Client: What surface does this minibinder cover on its target, the bacterial ribosome assembly RNA-binding protein YhbY?

The target sequence is: MRSLTGKQKRHLRGLGHHLNPVVQMGQKGTSEPLVLKVRHELRAHELIKIRVSSDCKASAKEAGAALAEQCDAQLVQVIGRMVLLYRGRTTDPEIELP

The 94-residue starting design is: SEEEERAAYRFMERASRQLSRRLQREVRRLQGGTGVFNRRIAERAFERLKRETIADAYRENPEEGRLVTEAELEENLENYREQALEDAKDALEN

Backbone model:
């Protein structure tokens, strides 16, 4: 998957600002069930926010990077315990990148 | 608690936006004459502005700041470093 440009990342950060997390990562970290759930949500919405619980040993940055890799997604932003991931659909895309 | 988590998020997100805006302004001030982005100069500005932004964040928002250590805030701003530099370059050159 091609890397996002800076302009594209800024656009996605703007869209993601108001999102509520749809997935929460707990003590088990990037378990297979979690990865499958994240992939499902990315297919449904392309841009999602994930909350990394304080119980998770990995930092939000580490968790975000691992999820991005395992889900073939782009890590758009990490703020506190919130991770913003993007994976554009090739068919019927929802988000138009600049 | 959920309310504390939202407050910590707001505190860190506001600081990140402040640092980005400050860096864009400073890069324009230092490099606007040529319009050519010099990364080394911008990185020195980032380091200075990061320290100033941290100090200002705790002074301006002490209640929310109690939920976030300086180490956590600095780590969050460091995670934003490459985005902030790229944004400042884009702002200067476009």
């Amino acid at each position: 998957m091609r890397s996002l440009t800076g302009k594209q990342k800024r656009h996605l950060r703007g869209l993601g600002h108001h999102l509520n997390p749809v997935v929460q990562m707990g003590q088990k970290g990037t378990s297979e069930p979690l990865v499958l759930k994240v992939r499902h949500e990315l297919r449904a919405h392309e841009l999602i926010k994930i909350r990394v619980s304080s119980d998770c040993k990995a930092s939000a940055k580490e968790a975000g990077a691992a999820l991005a890799e395992q889900c073939d997604a782009q890590l758009v932003q990490v703020i506190g315990r919130m991770v913003l991931l993007y994976r554009g659909r090739t068919t019927d895309p929802e988000i138009e990148l600049p | 608690s959920e309310e504390e988590e939202r407050a910590a998020y707001r505190f860190m997100e506001r600081a990140s936006r402040q640092l980005s805006r400050r860096l864009q302004r400073e890069v324009r001030r230092l490099q606007g004459g040529t319009g050519v982005f010099n990364r080394r100069i911008a990185e020195r500005a980032f380091e200075r502005l990061k320290r100033e932004t941290i100090a200002d964040a705790y002074r301006e928002n002490p209640e929310e700041g109690r939920l976030v250590t300086e180490a956590e805030l600095e780590e969050n701003l460091e995670n934003y470093r490459e985005q902030a530099l790229e944004d400042a370059k884009d702002a200067l050159e476009n």

Consultant: It covers a positively charged helix carrying Lys9, Arg10 and Arg13, and the neighbouring strands and loop around Arg51, Ile79 and Gly80. The binder meets them with its helices 1 and 4. All the structures and outcomes we discuss are computed, with nothing measured.

Client: The first round is N79G, in helix 4, where the binder's Asn79 rests against the target's Lys61. What happens?

Consultant: By the model, the variant is less likely to bind, and it has no reliable pose. Glycine removes the side chain that meets Lys61 and may also loosen the helix.

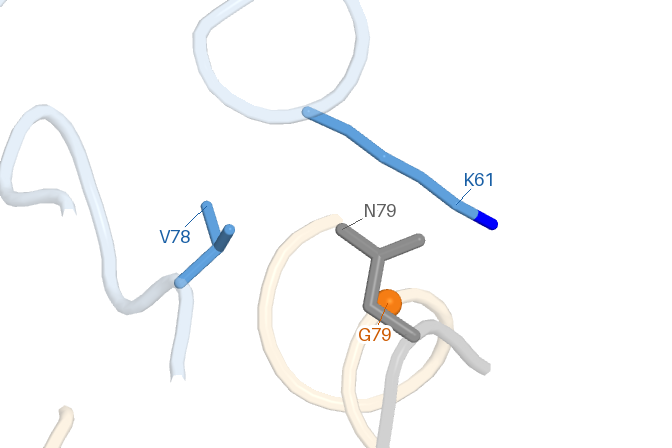
N79G near the target's Lys61 and Val78, with the old side chain gray, the new residue orange and target residues blue. Dashes in these pictures mark polar contacts in a single prediction; the discussion ignores those that don't recur across predictions.

Client: What about N79F with Y80R? Asn79 touches the target's Lys61, while the binder's Tyr80 only grazes the target's Arg13.

Consultant: Binding becomes far less likely in the model, so the starting design stays. No dependable contacts emerge. Arginine might be repelled by Arg13, but either edit could be responsible.

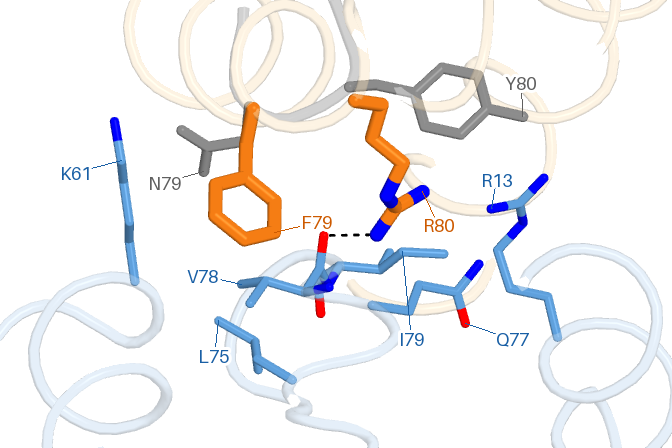
N79F and Y80R, with target residues including Arg13, Lys61 and Val78.

Client: Next come M12Q and E86Q. Met12 in helix 1 lies on the target's Gly80, and Glu86 in helix 4 touches the target's Gly6 and hydrogen-bonds to its backbone.

Consultant: The model rates this pair less likely to bind and cannot place it with confidence. Losing a greasy contact or a negative charge could each explain that.

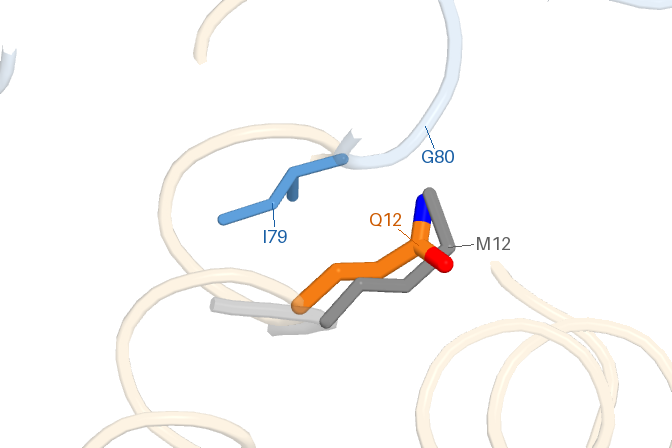
M12Q beside the target's Ile79 and Gly80.

Client: And D87Q alone? Asp87, in helix 4, forms salt bridges with the target's Arg10 and Arg13.

Consultant: It is less likely to bind, by the model. The pose is uncertain, but neutral glutamine cannot form salt bridges, which suggests that the charge matters here.

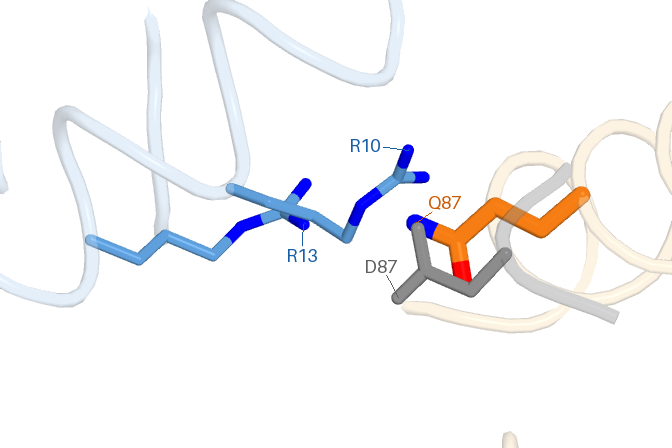
D87Q with the target's Arg10 and Arg13.

Client: Suppose D87S replaces that same bridging aspartate, together with R17W. The binder's Arg17, in helix 1, just brushes the target's His17.

Consultant: Predicted binding is again less likely than for the start, with no clear pose. That fits a need for the salt bridges, although the bulky tryptophan may contribute.

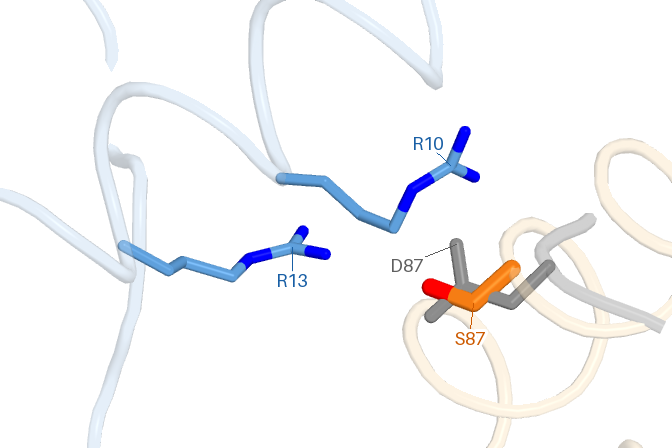
D87S with the target's Arg10 and Arg13.

Client: How do E5R and E86M fare? Glu5 in helix 1 forms a salt bridge with the target's Arg51, and Glu86 bonds to the backbone of the target's Gly6.

Consultant: They leave the design less likely to bind, by the model, and its placement unresolved. Arginine would face another positive charge, and methionine would give up the hydrogen bond. Their effects cannot be separated.

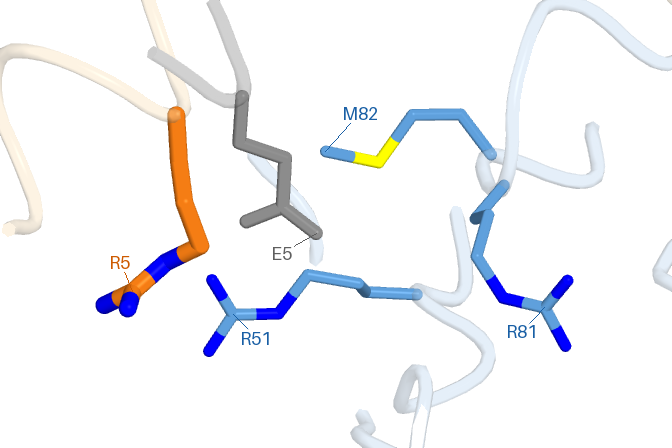
E5R near the target's Arg51, Arg81 and Met82.

Client: Now E13F with R17Q. The binder's Glu13 sits against the target's His17 and Ile79, hydrogen-bonding to the histidine, which the binder's Arg17 hardly reaches.

Consultant: The model finds this about as likely to bind, so the start remains the best design so far. Phe13 leans on the same target residues, and Gln17 makes no lasting contact. The hydrogen bond appears dispensable.

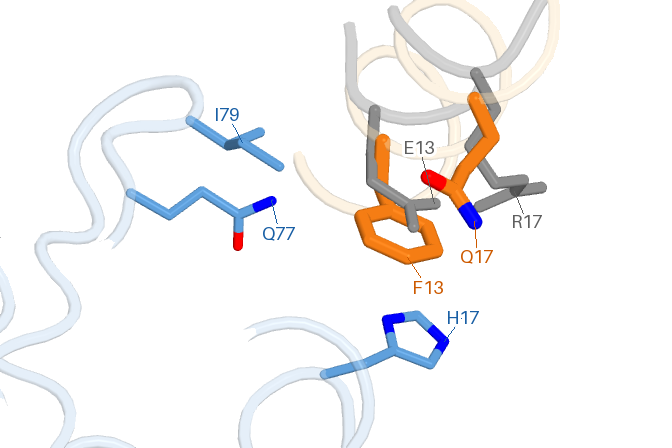
E13F and R17Q near the target's His17, Gln77 and Ile79.

Client: What of Y9F with E13D? In helix 1, Tyr9 lies against the target's Ile79 and Met82, and Glu13 against its His17 and Ile79.

Consultant: This variant comes out less likely to bind, with no trustworthy modelled pose. One edit removes a hydroxyl and the other shortens a side chain, and either might matter.

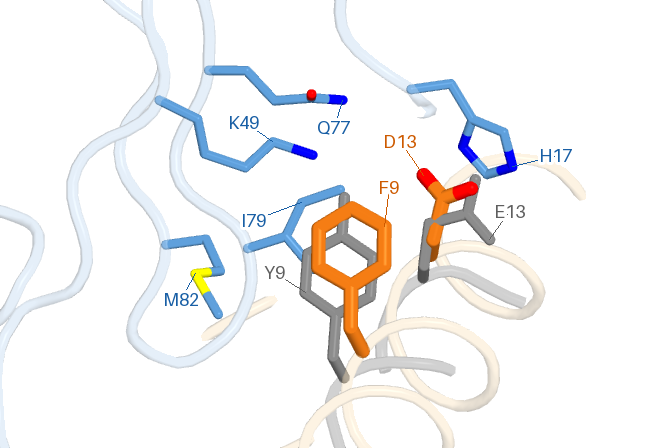
Y9F and E13D among target residues including His17, Ile79 and Met82.

Client: The next round is D90E. Asp90, in helix 4, has a salt bridge to the target's Arg10.

Consultant: The modelled chance of binding is essentially unchanged, and the edit is not kept. Glu90 makes the same bridge, so either length of acid seems to serve.

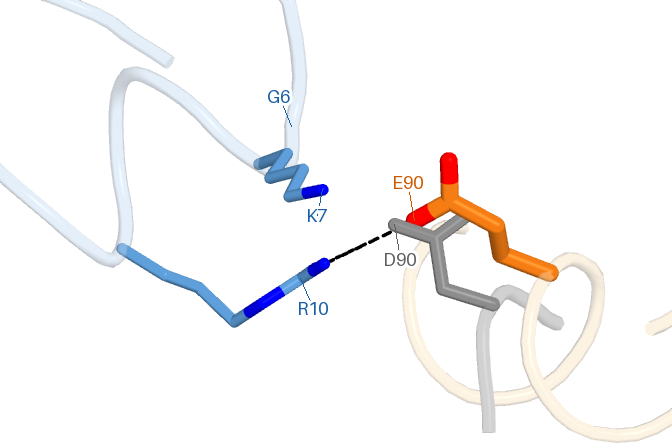
D90E near the target's Gly6, Lys7 and Arg10.

Client: And E5P with N79G? Glu5 pairs with the target's Arg51, and Asn79 meets its Lys61.

Consultant: That design is far less likely to bind, by the model, and has no reliable pose. N79G alone costs less, so proline probably adds harm, perhaps by disturbing helix 1 as well as removing the salt bridge.

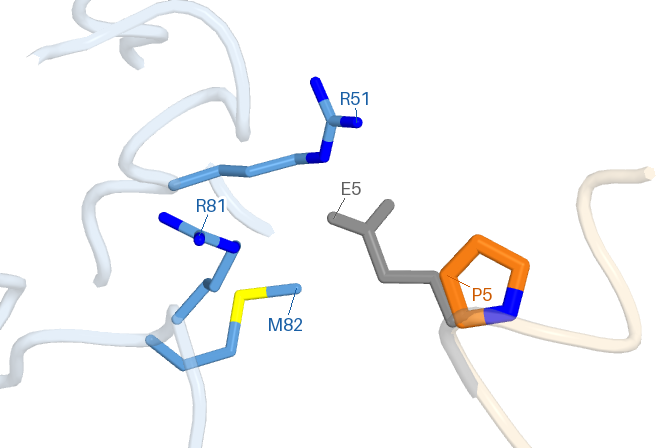
E5P laid onto the earlier design's pose, near the target's Arg51, Arg81 and Met82.

Client: What does Y9F do by itself, given that Tyr9 contacts the target's Ile79 and Met82?

Consultant: It makes binding less likely in the model and leaves the pose uncertain. The hydroxyl apparently matters, though those packing contacts don't explain why. This edit could also account for the earlier result with E13D.

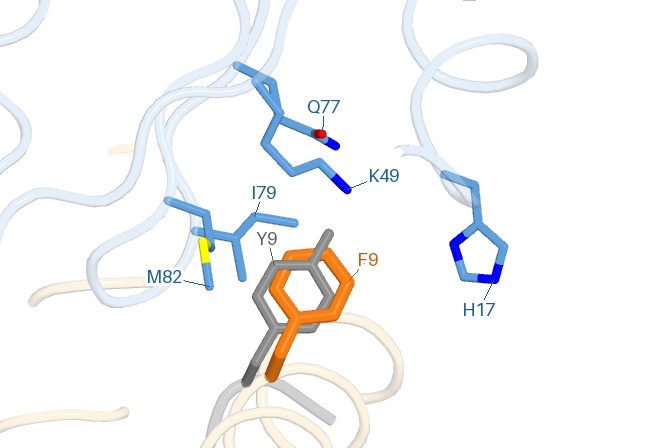
Y9F with target residues including Lys49, Ile79 and Met82.

Client: Then there is Y80N, in helix 4, replacing the tyrosine that grazes the target's Arg13.

Consultant: By the model, this is far more likely to bind, and it becomes the best design so far. Asn80 hydrogen-bonds to the backbone of the target's Val78. A short amide probably suits that strand better than a bulky ring or the long arginine in the earlier pair.

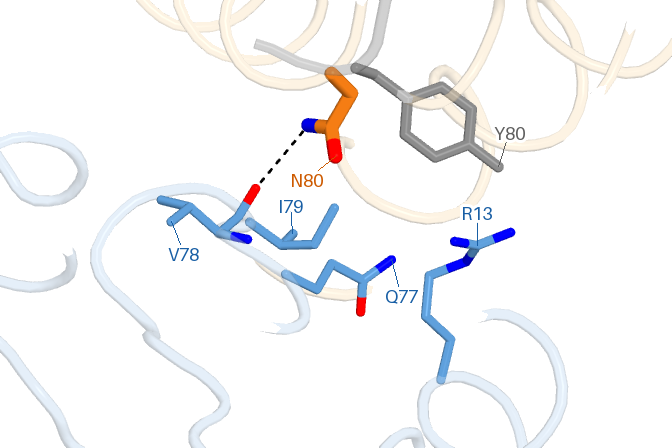
Y80N beside the target's Arg13, Gln77, Val78 and Ile79.

Client: On that background, what about S16I and Q83D? Ser16 in helix 1 scarcely meets the target's Ile79, while Gln83 in helix 4 touches and hydrogen-bonds to its Arg13.

Consultant: Predicted binding becomes more likely, and both edits carry forward. Ile16 nestles against Ile79, and Asp83 forms salt bridges with the target's Lys9 and Arg13. The binder's Asn80 gains a hydrogen bond to the target's Gln77, while its Glu86 loses a bridge to Lys9. Nonpolar packing, charge pairing or both may be responsible.

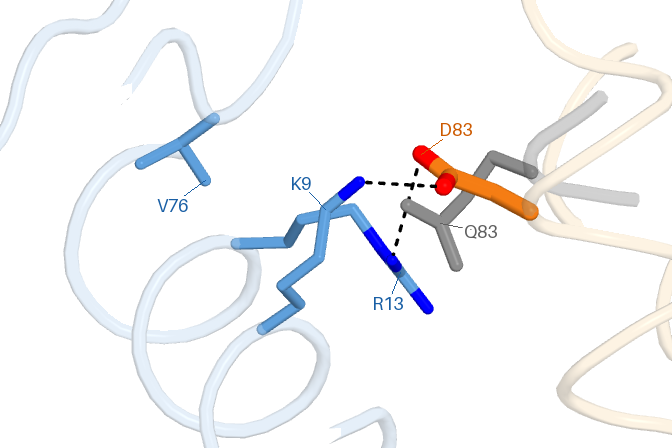
Q83D with the target's Lys9, Arg13 and Val76.

Client: Next are E5R and M12S. Glu5 now touches the target's Met82 as well as bridging to its Arg51, and Met12 covers its Gly80.

Consultant: Against the best design so far, the model finds this far less likely to bind and settles on no pose. Charge repulsion and lost cover over the loop are both plausible causes.

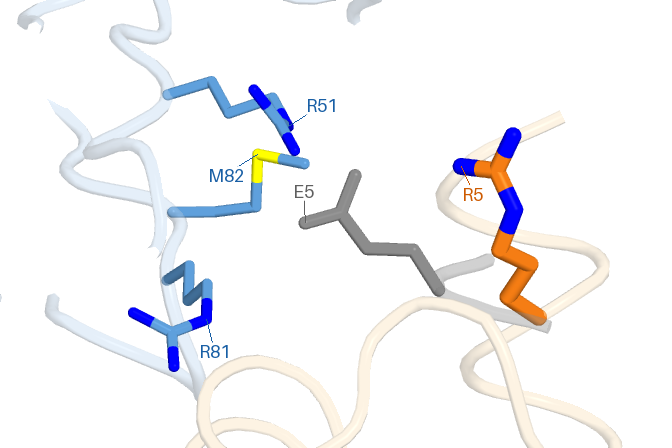
E5R laid onto the earlier design's pose, beside the target's Arg51, Arg81 and Met82.

Client: How about D83L with D87E? Asp83 bridges to the target's Lys9 and Arg13, and Asp87 to its Arg10 and Arg13.

Consultant: The pair is less likely to bind, by the model, and is dropped. Leu83 rests on the target's Gln77, and Glu87 keeps Arg13 but loses Arg10. The binder's Glu86 regains Lys9, apparently without making up for the lost contacts.

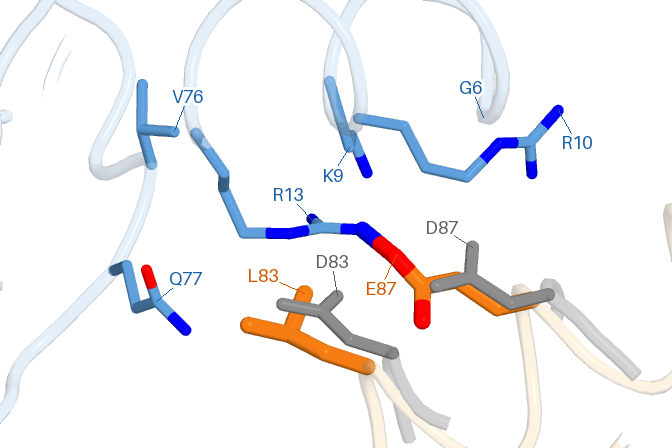
D83L and D87E near target residues including Lys9, Arg10, Arg13 and Gln77.

Client: What happens with E13A and N76T? Glu13 lies against the target's His17 and Ile79, and Asn76 in helix 4 hydrogen-bonds to the backbone of its Gly80.

Consultant: The model makes this more likely to bind, so both edits stay. Thr76 keeps the backbone bond and adds packing against Ile79, while Ala13 only skims its neighbours. The binder's Tyr9 now reaches the target's Lys49, and Glu86 bridges to the target's Lys9. Threonine's methyl group may improve the fit, or alanine may make room, but neither is isolated.

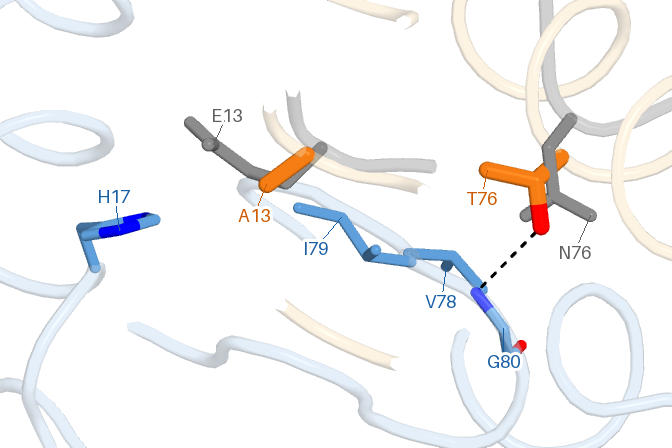
N76T and E13A near the target's His17, Val78, Ile79 and Gly80.

Client: And D83L alone on this design, where Asp83 still pairs with the target's Lys9 and Arg13?

Consultant: Binding is about equally likely in the model, and aspartate stays. Leu83 lies against the target's Arg13 and Gln77, and the binder's Glu86 settles against Lys9, so packing may substitute for charge. That points toward D87E as the cost in the earlier pair, though the background differs.

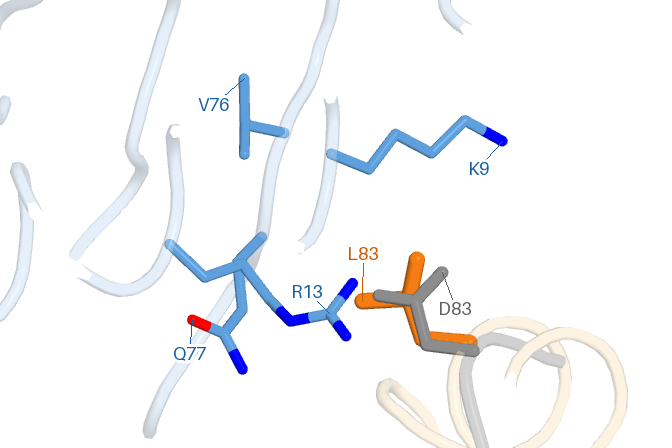
D83L with the target's Lys9, Arg13, Val76 and Gln77.

Client: What about E5L with I16V? Glu5 bridges to the target's Arg51 and touches its Met82, and Ile16 sits on its Ile79.

Consultant: By the model, the variant is about as likely to bind, and neither edit is kept. Leu5 still leans on Arg51, Val16 just brushes the target's Gln77, and the binder's Ala13 now packs against Ile79. The salt bridge at position 5 seems replaceable here.

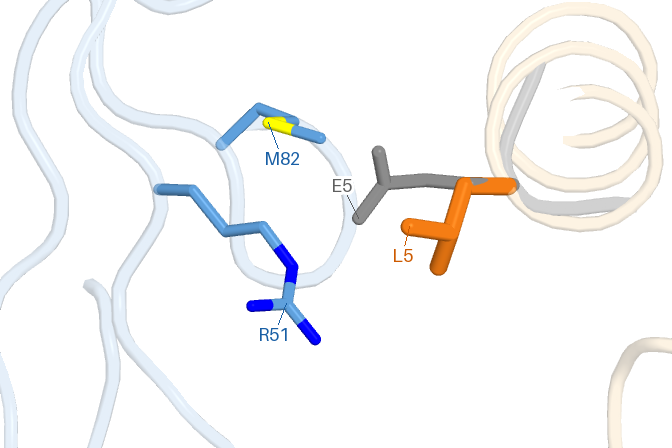
E5L beside the target's Arg51 and Met82.

Client: Which design is best overall?

Consultant: The one carrying E13A, S16I, N76T, Y80N and Q83D. The model rates it far more likely to bind than the start and is confident of its interface.

Its sequence is: SEEEERAAYRFMARAIRQLSRRLQREVRRLQGGTGVFNRRIAERAFERLKRETIADAYRENPEEGRLVTEAELEETLENNREDALEDAKDALEN

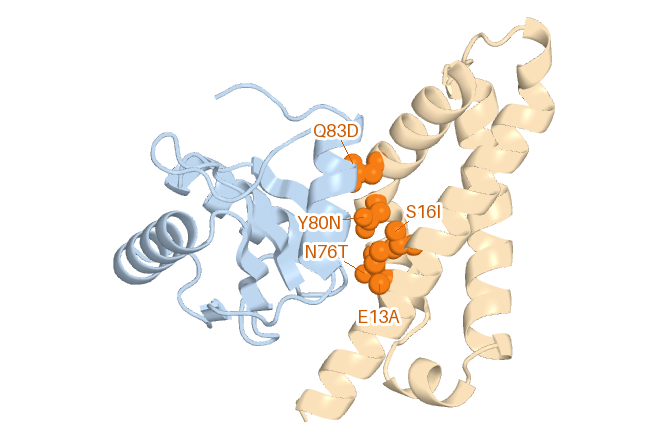
The whole final complex, with the target pale blue, the binder pale orange and the side chains that differ from the start as orange spheres.

Client: So what does this target want from a binder?

Consultant: The predictions favor short polar side chains on helix 4 that reach the target's backbone. The clearest case is Asn80 bonding to the target's Val78, with Thr76 doing the same at its Gly80. Further along, the binder's Asp83, Glu86, Asp87 and Asp90 face the target's Lys9, Arg10 and Arg13. Aspartate looks preferred at 87, whereas 83 tolerates leucine and 90 glutamate.

On helix 1, they favor Tyr9, which lies on the target's Ile79 and Met82 and, in the final design, hydrogen-bonds to its Lys49. The binder's Met12 and Ile16 give nonpolar cover to the target's Gly80 and Ile79. Position 13 can be small, and position 5 accepts glutamate or leucine against the target's Arg51.

In the binder, the predictions argue against glycine at 79, removing the hydroxyl at 9 and neutralizing 87. Arginine at 5 or 80, proline at 5, polar replacements at 12 and neutral ones at 86 also look unfavorable, though that evidence comes only from paired edits.